# Editing a nanobody against phage baseplate assembly protein W

Target, phage baseplate assembly protein W from Desulfobacter postgatei: MVERAYTGEGFGFPVALDETGRVVRVSDTAAIDRSIELILLTAKGERIMRPDFGSDLSTFVFKPLSEQNRRRMGTSVKTALQKWEPRIRLLAVEVRVSPKGPNIAEISIDYKVRQTHTKHNLVFPFYLGGTGQ

Starting nanobody, numbered sequentially along its chain: QVQLQESGGGSVQPGGSLTLSCAASGYIDSRSLMGWFRQAPGKENEGVAAIFLIDGSTTYADSVKGRFTISRDNAKDTVYLRMNSLKPEDTAIYYCASLLMKINPKKPEEYWGQGTQVTVSS

Every structure and binding verdict here comes from computation rather than experiment.

## p.Leu33Ala/p.Asp55Asn/p.Ile103Leu

Binder Leu33 in CDR1 touches target Val61, and Asp55 in CDR2 hydrogen-bonds to the target's Ala43 backbone. Ile103 in CDR3 nestles among target Asp33, Ile36, Glu37, Leu122 and Phe124.

Checked in silico, this candidate looks like a major downgrade. No reliable binding pose emerges, perhaps because contacts in all three loops are disturbed together.

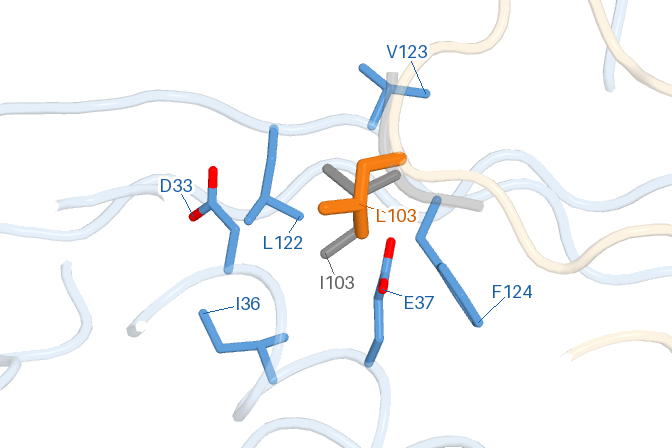
Binder p.Ile103Leu, overlaid on the parent's pose near Ile36, Glu37 and Phe124, with the old side chain gray, the new one orange and target residues blue. These views use one predicted model apiece and draw its polar contacts as dashes; some don't hold up in repeat predictions, and the text doesn't count them.

## p.Arg31Thr/p.Thr59Ser/p.Ile103Phe

Binder Arg31 in CDR1 forms a salt bridge with target Glu37, Thr59 in CDR2 rests on target Val61 and Phe62, and Ile103 occupies its largely hydrophobic niche.

If these edits were made, binding would probably be severely compromised. The placement becomes uncertain. Threonine cannot supply arginine's positive charge, which may contribute.

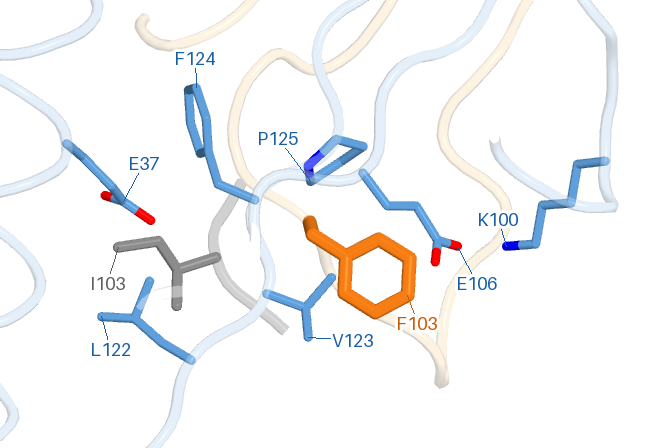
Binder p.Ile103Phe, overlaid on the parent's pose near target Glu37, Leu122 and Phe124.

## p.Ser57His/p.Met101Val/p.Ile103Asn

Binder Ser57 in CDR2 meets target Glu46. Met101 in CDR3 reaches target Leu41, Phe124, Phe126 and Tyr127, sharing Phe124 with binder Ile103.

The predicted affinity class is heavily compromised, with no dependable pose. Shorter valine and polar asparagine plausibly cover this hydrophobic surface poorly.

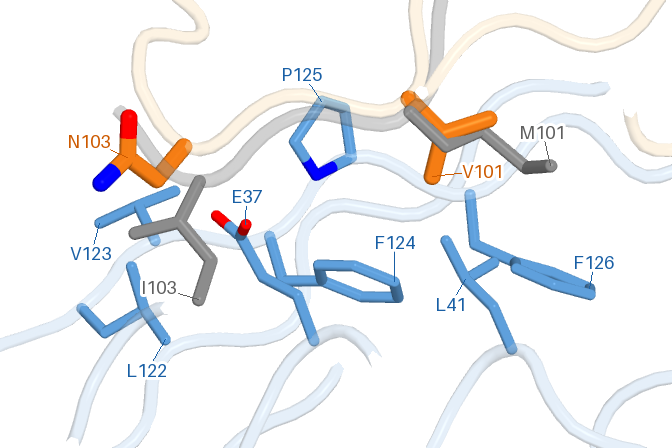
Binder p.Ile103Asn/p.Met101Val near target Leu41, Phe124 and Phe126.

## p.Phe52Pro/p.Asp55Gly/p.Glu110Asp

Binder Phe52 in CDR2 lies against target Leu41, Ser58, Val61 and Phe126. Asp55 touches target Thr42 and Glu46, while Glu110 in CDR3 hydrogen-bonds to target Tyr127.

This variant's modelled binding is far weaker than that of the parent sequence. Its pose is unresolved; proline, which restricts the backbone, might distort CDR2.

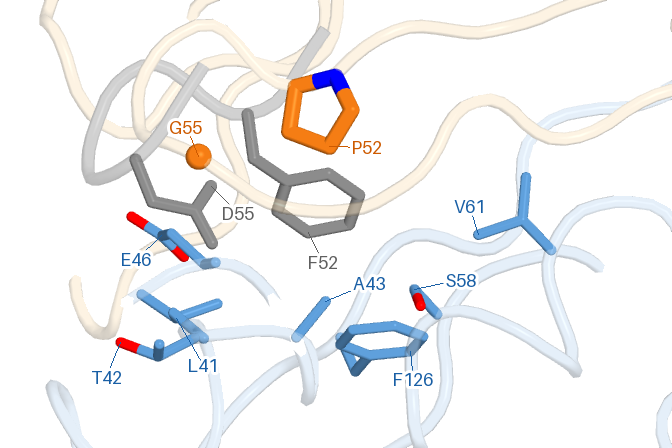
Binder p.Asp55Gly/p.Phe52Pro near target Leu41, Glu46 and Val61.

## p.Phe52Leu/p.Ser57Asn/p.Lys106Tyr

Binder Phe52 covers the patch around target Leu41, Ser57 adjoins target Glu46, and Lys106 in CDR3 has no stable partner.

The takeaway is that predicted binding deteriorates sharply. Without a trustworthy pose, the cause remains open.

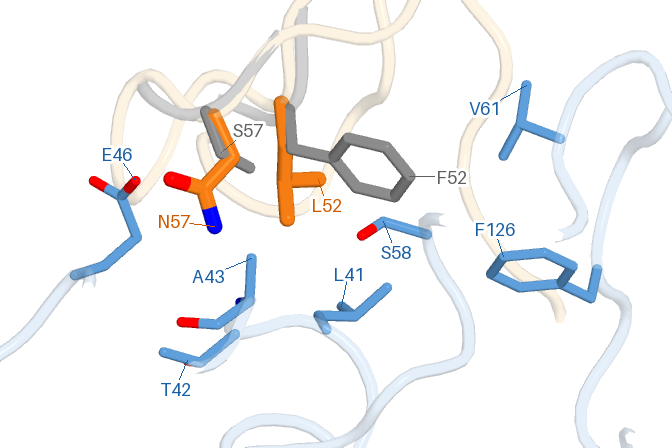
Binder p.Phe52Leu/p.Ser57Asn, overlaid on the parent's pose near target Leu41, Glu46 and Phe126.

## p.Leu33Lys/p.Ser57Ala/p.Met101Ser/p.Asn104Ile

Binder Leu33, Ser57 and Met101 touch target Val61, Glu46 and the aromatic cluster around Phe126, respectively. Asn104 in CDR3 bonds to the target's Val123 backbone through both backbone and side chain.

In silico, this looks like a steep downgrade, with no convincing pose. Two hydrophobic contacts turn polar, and isoleucine's side chain cannot hydrogen-bond; either could matter.

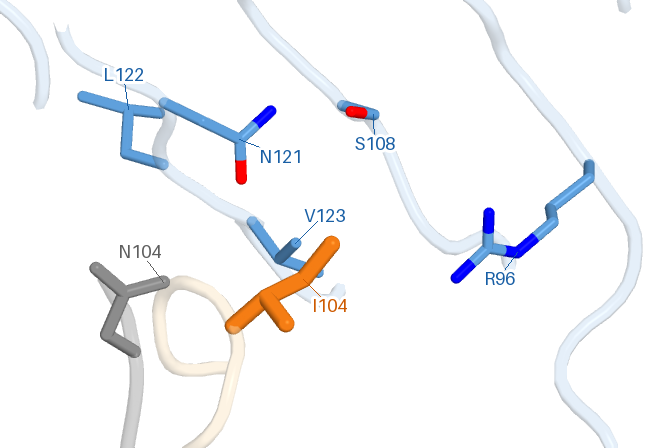
Binder p.Asn104Ile, overlaid on the parent's pose near target Leu122 and Val123.

## p.Phe52Ile/p.Asp55Gly/p.Leu99Gly

Binder Phe52 spans target Leu41 to Phe126, Asp55 sits close to the like-charged target Glu46, and Leu99 in CDR3 leans on target Tyr127.

With these edits, binding would probably be improved, and the candidate becomes the parent sequence. Ile52 keeps only target Leu41, the glycines hardly reach the target, and binder Ser57 gains a backbone hydrogen bond to target Glu46. Relief of charge repulsion may help, but the mostly reduced contacts do not explain the gain well.

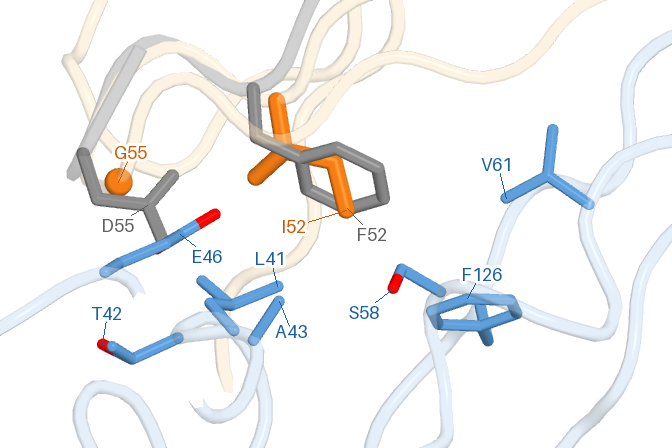
Binder p.Phe52Ile/p.Asp55Gly near target Leu41, Ala43 and Glu46.

## p.Ile52Phe/p.Gly99Ile/p.Lys102Arg/p.Pro105Ala

Binder Ile52 touches target Leu41. In CDR3, Gly99 grazes target Tyr127, Lys102 skims target Glu37 and Val123 to Pro125, and Pro105 rests on target Pro125.

The computed affinity class is improved, and all four edits carry forward. Phe52 recovers its broad patch and Ile99 packs against target Tyr127, while Arg102 and Ala105 make only glancing contact. Binder Lys107 and Pro108 now reach target Lys100 and Ile104, respectively. Fuller hydrophobic coverage is a likely explanation.

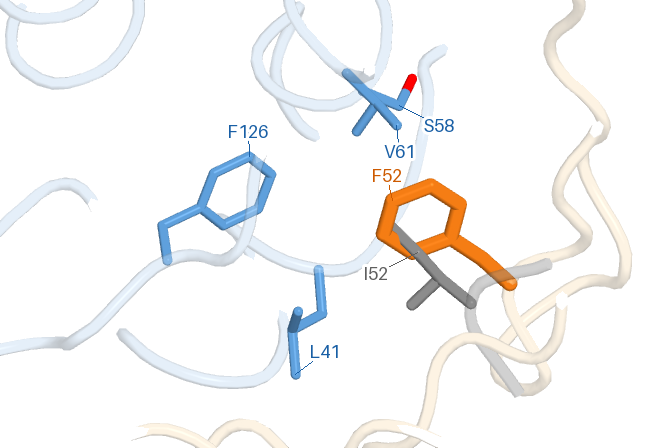
Binder p.Ile52Phe among target Leu41, Ser58, Val61 and Phe126.

## p.Gly55Asn/p.Ser57Trp/p.Met101Phe

Binder Gly55 and Ser57 sit beside target Glu46, and Met101 contacts target Phe124, Phe126 and Tyr127.

Predicted binding is much weaker than the parent's, and no pose is well supported. The rigid rings may not fit where small serine and flexible methionine do.

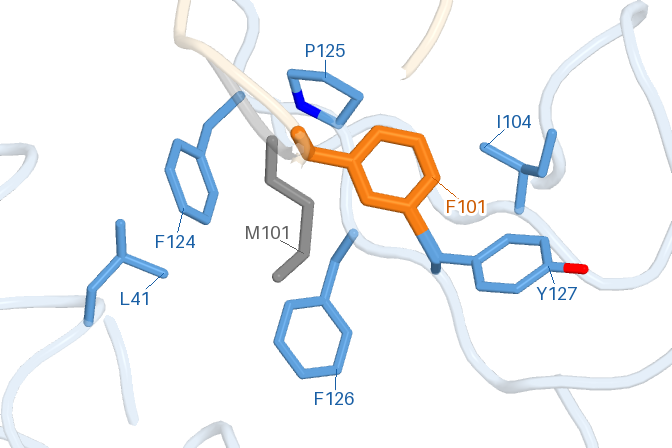
Binder p.Met101Phe near target Phe124, Phe126 and Tyr127.

## p.Gly55Asp/p.Ile99Met/p.Ile103Phe/p.Ala105Val

Binder Gly55 brushes target Glu46, Ile99 meets target Tyr127, Ile103 sits between target Ile36 and Phe124, and Ala105 grazes target Pro125.

Here, modelled binding deteriorates greatly. Yet Asp55 regains its bond to target Ala43, Met99 retains Tyr127, Phe103 adds target Ile109 and Val123, and Val105 presses on Pro125. These contacts do not explain the loss: touching more of the target need not mean fitting it better.

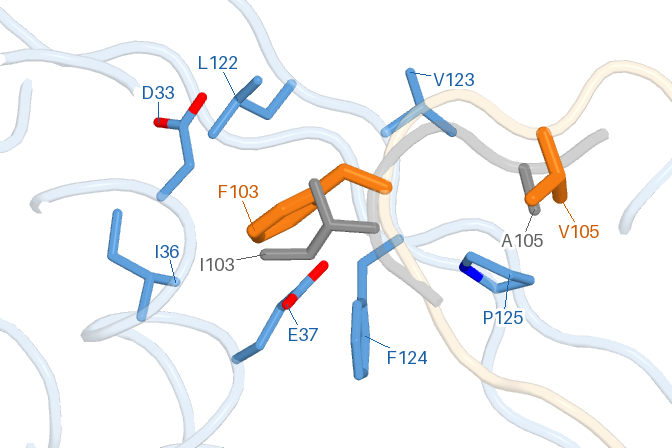
Binder p.Ile103Phe/p.Ala105Val near target Ile36, Phe124 and Pro125.

## p.Gly55Tyr/p.Ser57Tyr/p.Ile99Met

Binder Gly55 and Ser57 present very little bulk to target Glu46, while Ile99 rests on target Tyr127.

Checked computationally, this looks like a large downgrade. No settled pose appears, possibly because two tyrosines crowd the target loop carrying Glu46.

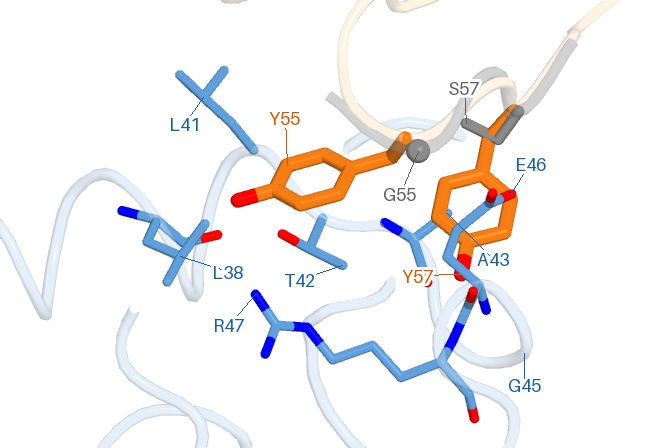
Binder p.Gly55Tyr/p.Ser57Tyr, overlaid on the parent's pose near target Thr42, Ala43 and Glu46.

## p.Leu33Met/p.Gly55Asp/p.Asn104Asp

Binder Leu33 now only grazes target Val61, as Gly55 does target Glu46. Asn104 touches target Leu122 and bonds to the Val123 backbone.

These edits would probably improve binding, and they enter the parent sequence. Met33 bridges target Val61 and Tyr127, and Asp55 recovers target Thr42, Glu46 and the Ala43 bond. Asp104 keeps asparagine's contacts despite lying near the like-charged target Asp33. Methionine's reach and the restored bond may both contribute, though neither is tested alone.

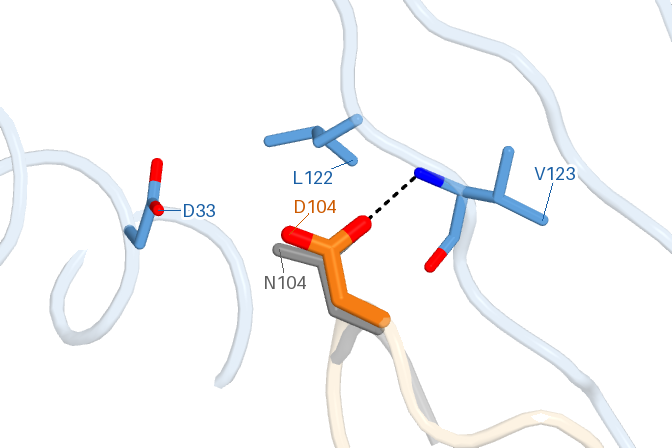
Binder p.Asn104Asp beside target Asp33, Leu122 and Val123.

## p.Ile99Met/p.Lys107Asn/p.Pro108Ser

Binder Ile99 meets target Tyr127, Lys107 lies along target Lys100, and Pro108 sits against target Ile104, Pro125 and Tyr127.

The expected affinity class is compromised. Met99 keeps its partner and binder Met101 gains target Leu41, but Asn107 loses steady contact and Ser108 only skims the surface. Losing proline's nonpolar ring and rigidity may loosen this part of CDR3.

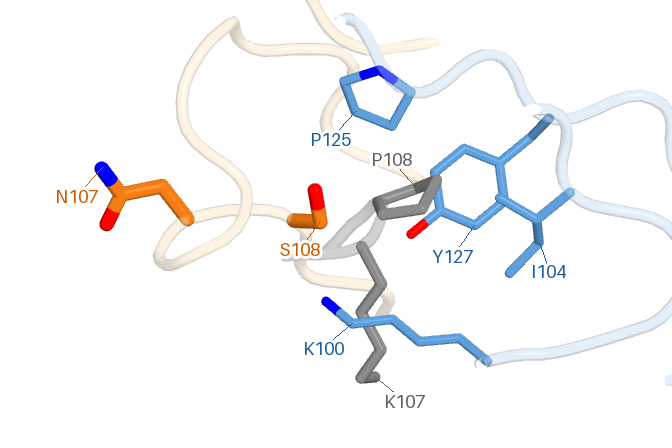
Binder p.Pro108Ser/p.Lys107Asn near target Lys100, Ile104, Pro125 and Tyr127.

## p.Ile99Tyr/p.Asp104Ser/p.Lys107Thr

Binder Ile99 and Lys107 touch target Tyr127 and Lys100, respectively, while Asp104 engages target Leu122 and Val123.

This variant's computed binding is far weaker than the parent's. Tyr99 adds a hydrogen bond to target Tyr127, but binder Glu110 loses that residue. Thr107 retains its contact. Ser104 keeps only the backbone pairing with target Val123, suggesting that the lost side-chain bond matters.

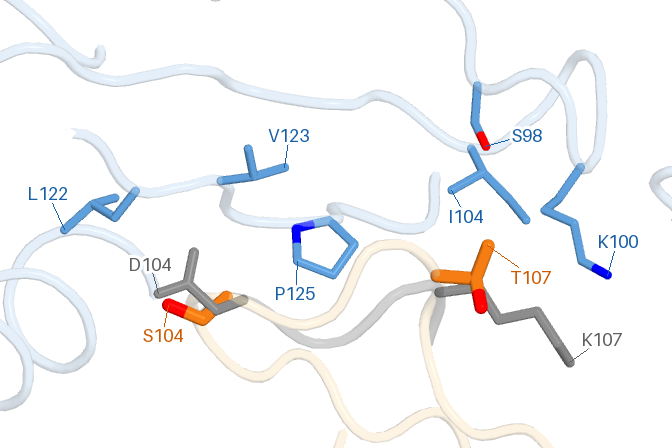
Binder p.Asp104Ser/p.Lys107Thr near target Lys100, Leu122 and Val123.

## p.Ser57Ala/p.Ile99Thr/p.Asp104Glu

Binder Ser57 touches target Glu46, Ile99 touches target Tyr127, and Asp104 holds the edge of the target strand at Val123.

The upshot is that predicted binding falls steeply. Ala57 and Thr99 keep their partners, but Glu104 has no lasting contact. Its extra methylene may spoil the hydrogen-bond geometry.

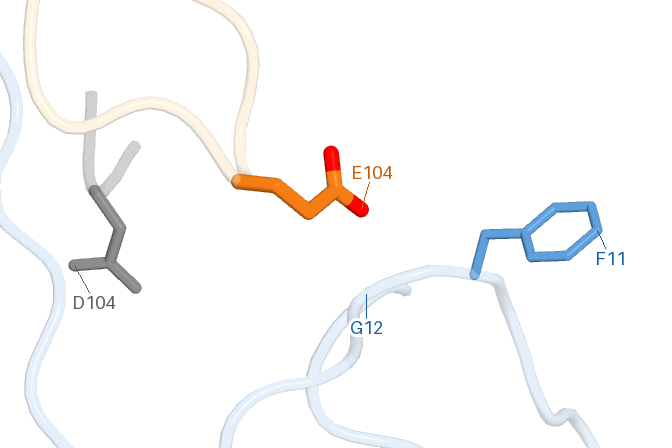
Binder p.Asp104Glu, with the parent overlaid on the new pose, and target Phe11 and Gly12.

## p.Arg102Leu/p.Ile103Thr/p.Lys107Glu

Binder Arg102 skims target Glu37 and Val123 to Pro125, Ile103 fills the niche beside target Ile36, and Lys107 meets target Lys100.

In silico, this looks like a substantial downgrade. Leu102 and Glu107 keep similar contacts. Thr103 gains a hydrogen bond to target Glu37 but loses target Asp33 and Ile36, and binder Asp104 loses its side-chain bond to target Val123. The new polar contact may be poor compensation for hydrophobic fit.

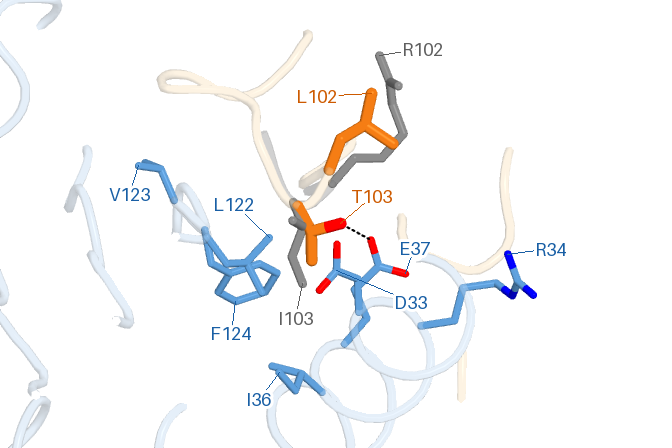
Binder p.Ile103Thr/p.Arg102Leu near target Ile36, Glu37 and Phe124.

## p.Asp55Asn/p.Thr59Ser/p.Asp104Glu/p.Pro108Asp

Binder Asp55 and Asp104 bond to the target backbone at Ala43 and Val123. Thr59 covers target Val61 and Phe62, and Pro108 covers target Ile104, Pro125 and Tyr127.

Were these edits made, binding would probably be badly compromised. The pose is indeterminate. A charge facing Pro108's nonpolar patch is one possible cause, the longer Glu104 another.

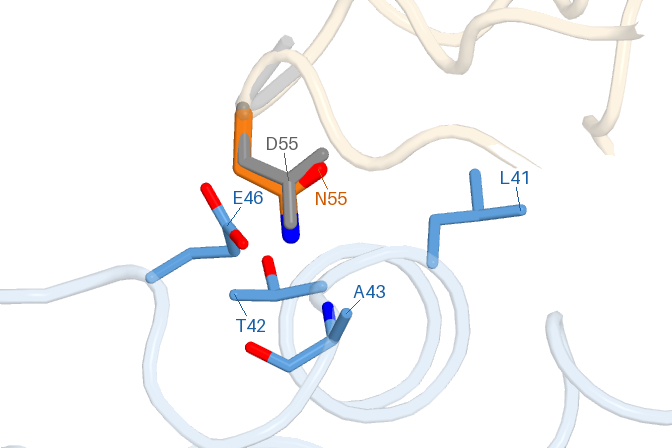
Binder p.Asp55Asn, overlaid on the parent's pose near target Thr42, Ala43 and Glu46.

## p.Ala50Pro/p.Arg102Ile/p.Ile103Val

Binder Ala50 in CDR2 touches target Phe62, Arg102 lightly contacts the target strand around Phe124, and Ile103 reaches target Ile36 and Leu122.

The predicted affinity class is severely compromised, with no credible pose. Proline might disrupt the binder's backbone, and valine might underfill the niche.

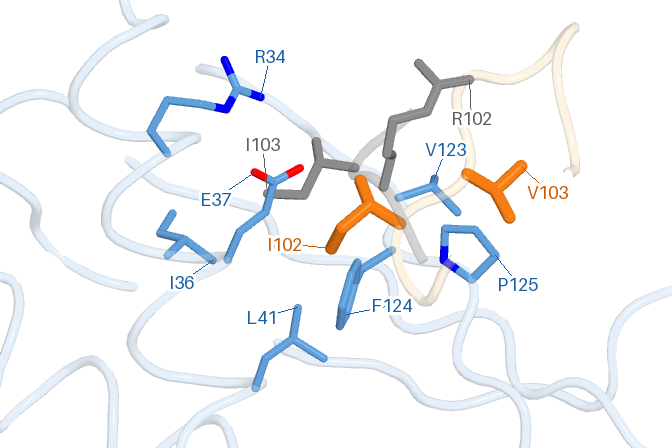
Binder p.Ile103Val/p.Arg102Ile, overlaid on the parent's pose near target Ile36, Glu37 and Phe124.

## The resulting design and what the target wants

The best design overall: QVQLQESGGGSVQPGGSLTLSCAASGYIDSRSMMGWFRQAPGKENEGVAAIFLIDGSTTYADSVKGRFTISRDNAKDTVYLRMNSLKPEDTAIYYCASILMRIDAKKPEEYWGQGTQVTVSS

It carries p.Leu33Met/p.Leu99Ile/p.Lys102Arg/p.Asn104Asp/p.Pro105Ala and is predicted to bind far better than the starting nanobody, with a confidently modelled interface.

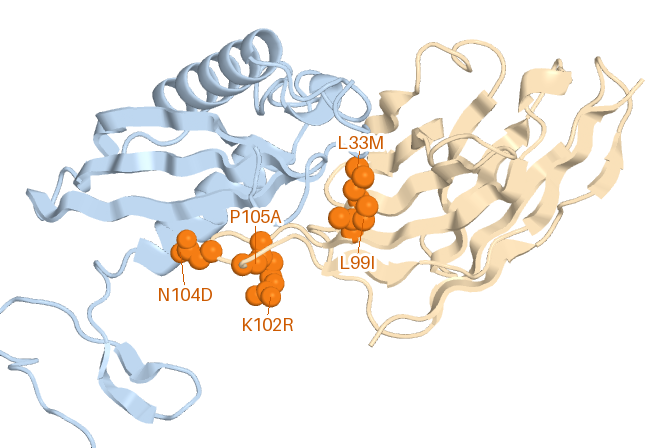
The final complex, target pale blue and binder pale orange, with side chains that differ from the start as orange spheres.

The predictions favor hydrophobic coverage of target Leu41, Val61 and the Leu122 to Tyr127 strand. Binder Met33, Phe52, Ile99, Met101, Ile103 and Pro108 supply it, although Ile52 and Gly99 also appear in one improved candidate. Every candidate replacing Ile103 or Met101 fares much worse.

Around that core, the favored binder residues are Arg31 for the salt bridge to target Glu37, small Ser57 beside target Glu46, and Thr59 against target Phe62. Position 55 accepts aspartate or glycine, while position 104 suits aspartate or asparagine, whose length allows bonding to the target's Val123 backbone.

The predictions discourage bulk at binder position 57, proline at 50 or 52, polar replacements at 101, 103 or 108, and a longer side chain at 104. Because every candidate combines edits, these preferences remain inferences rather than isolated effects.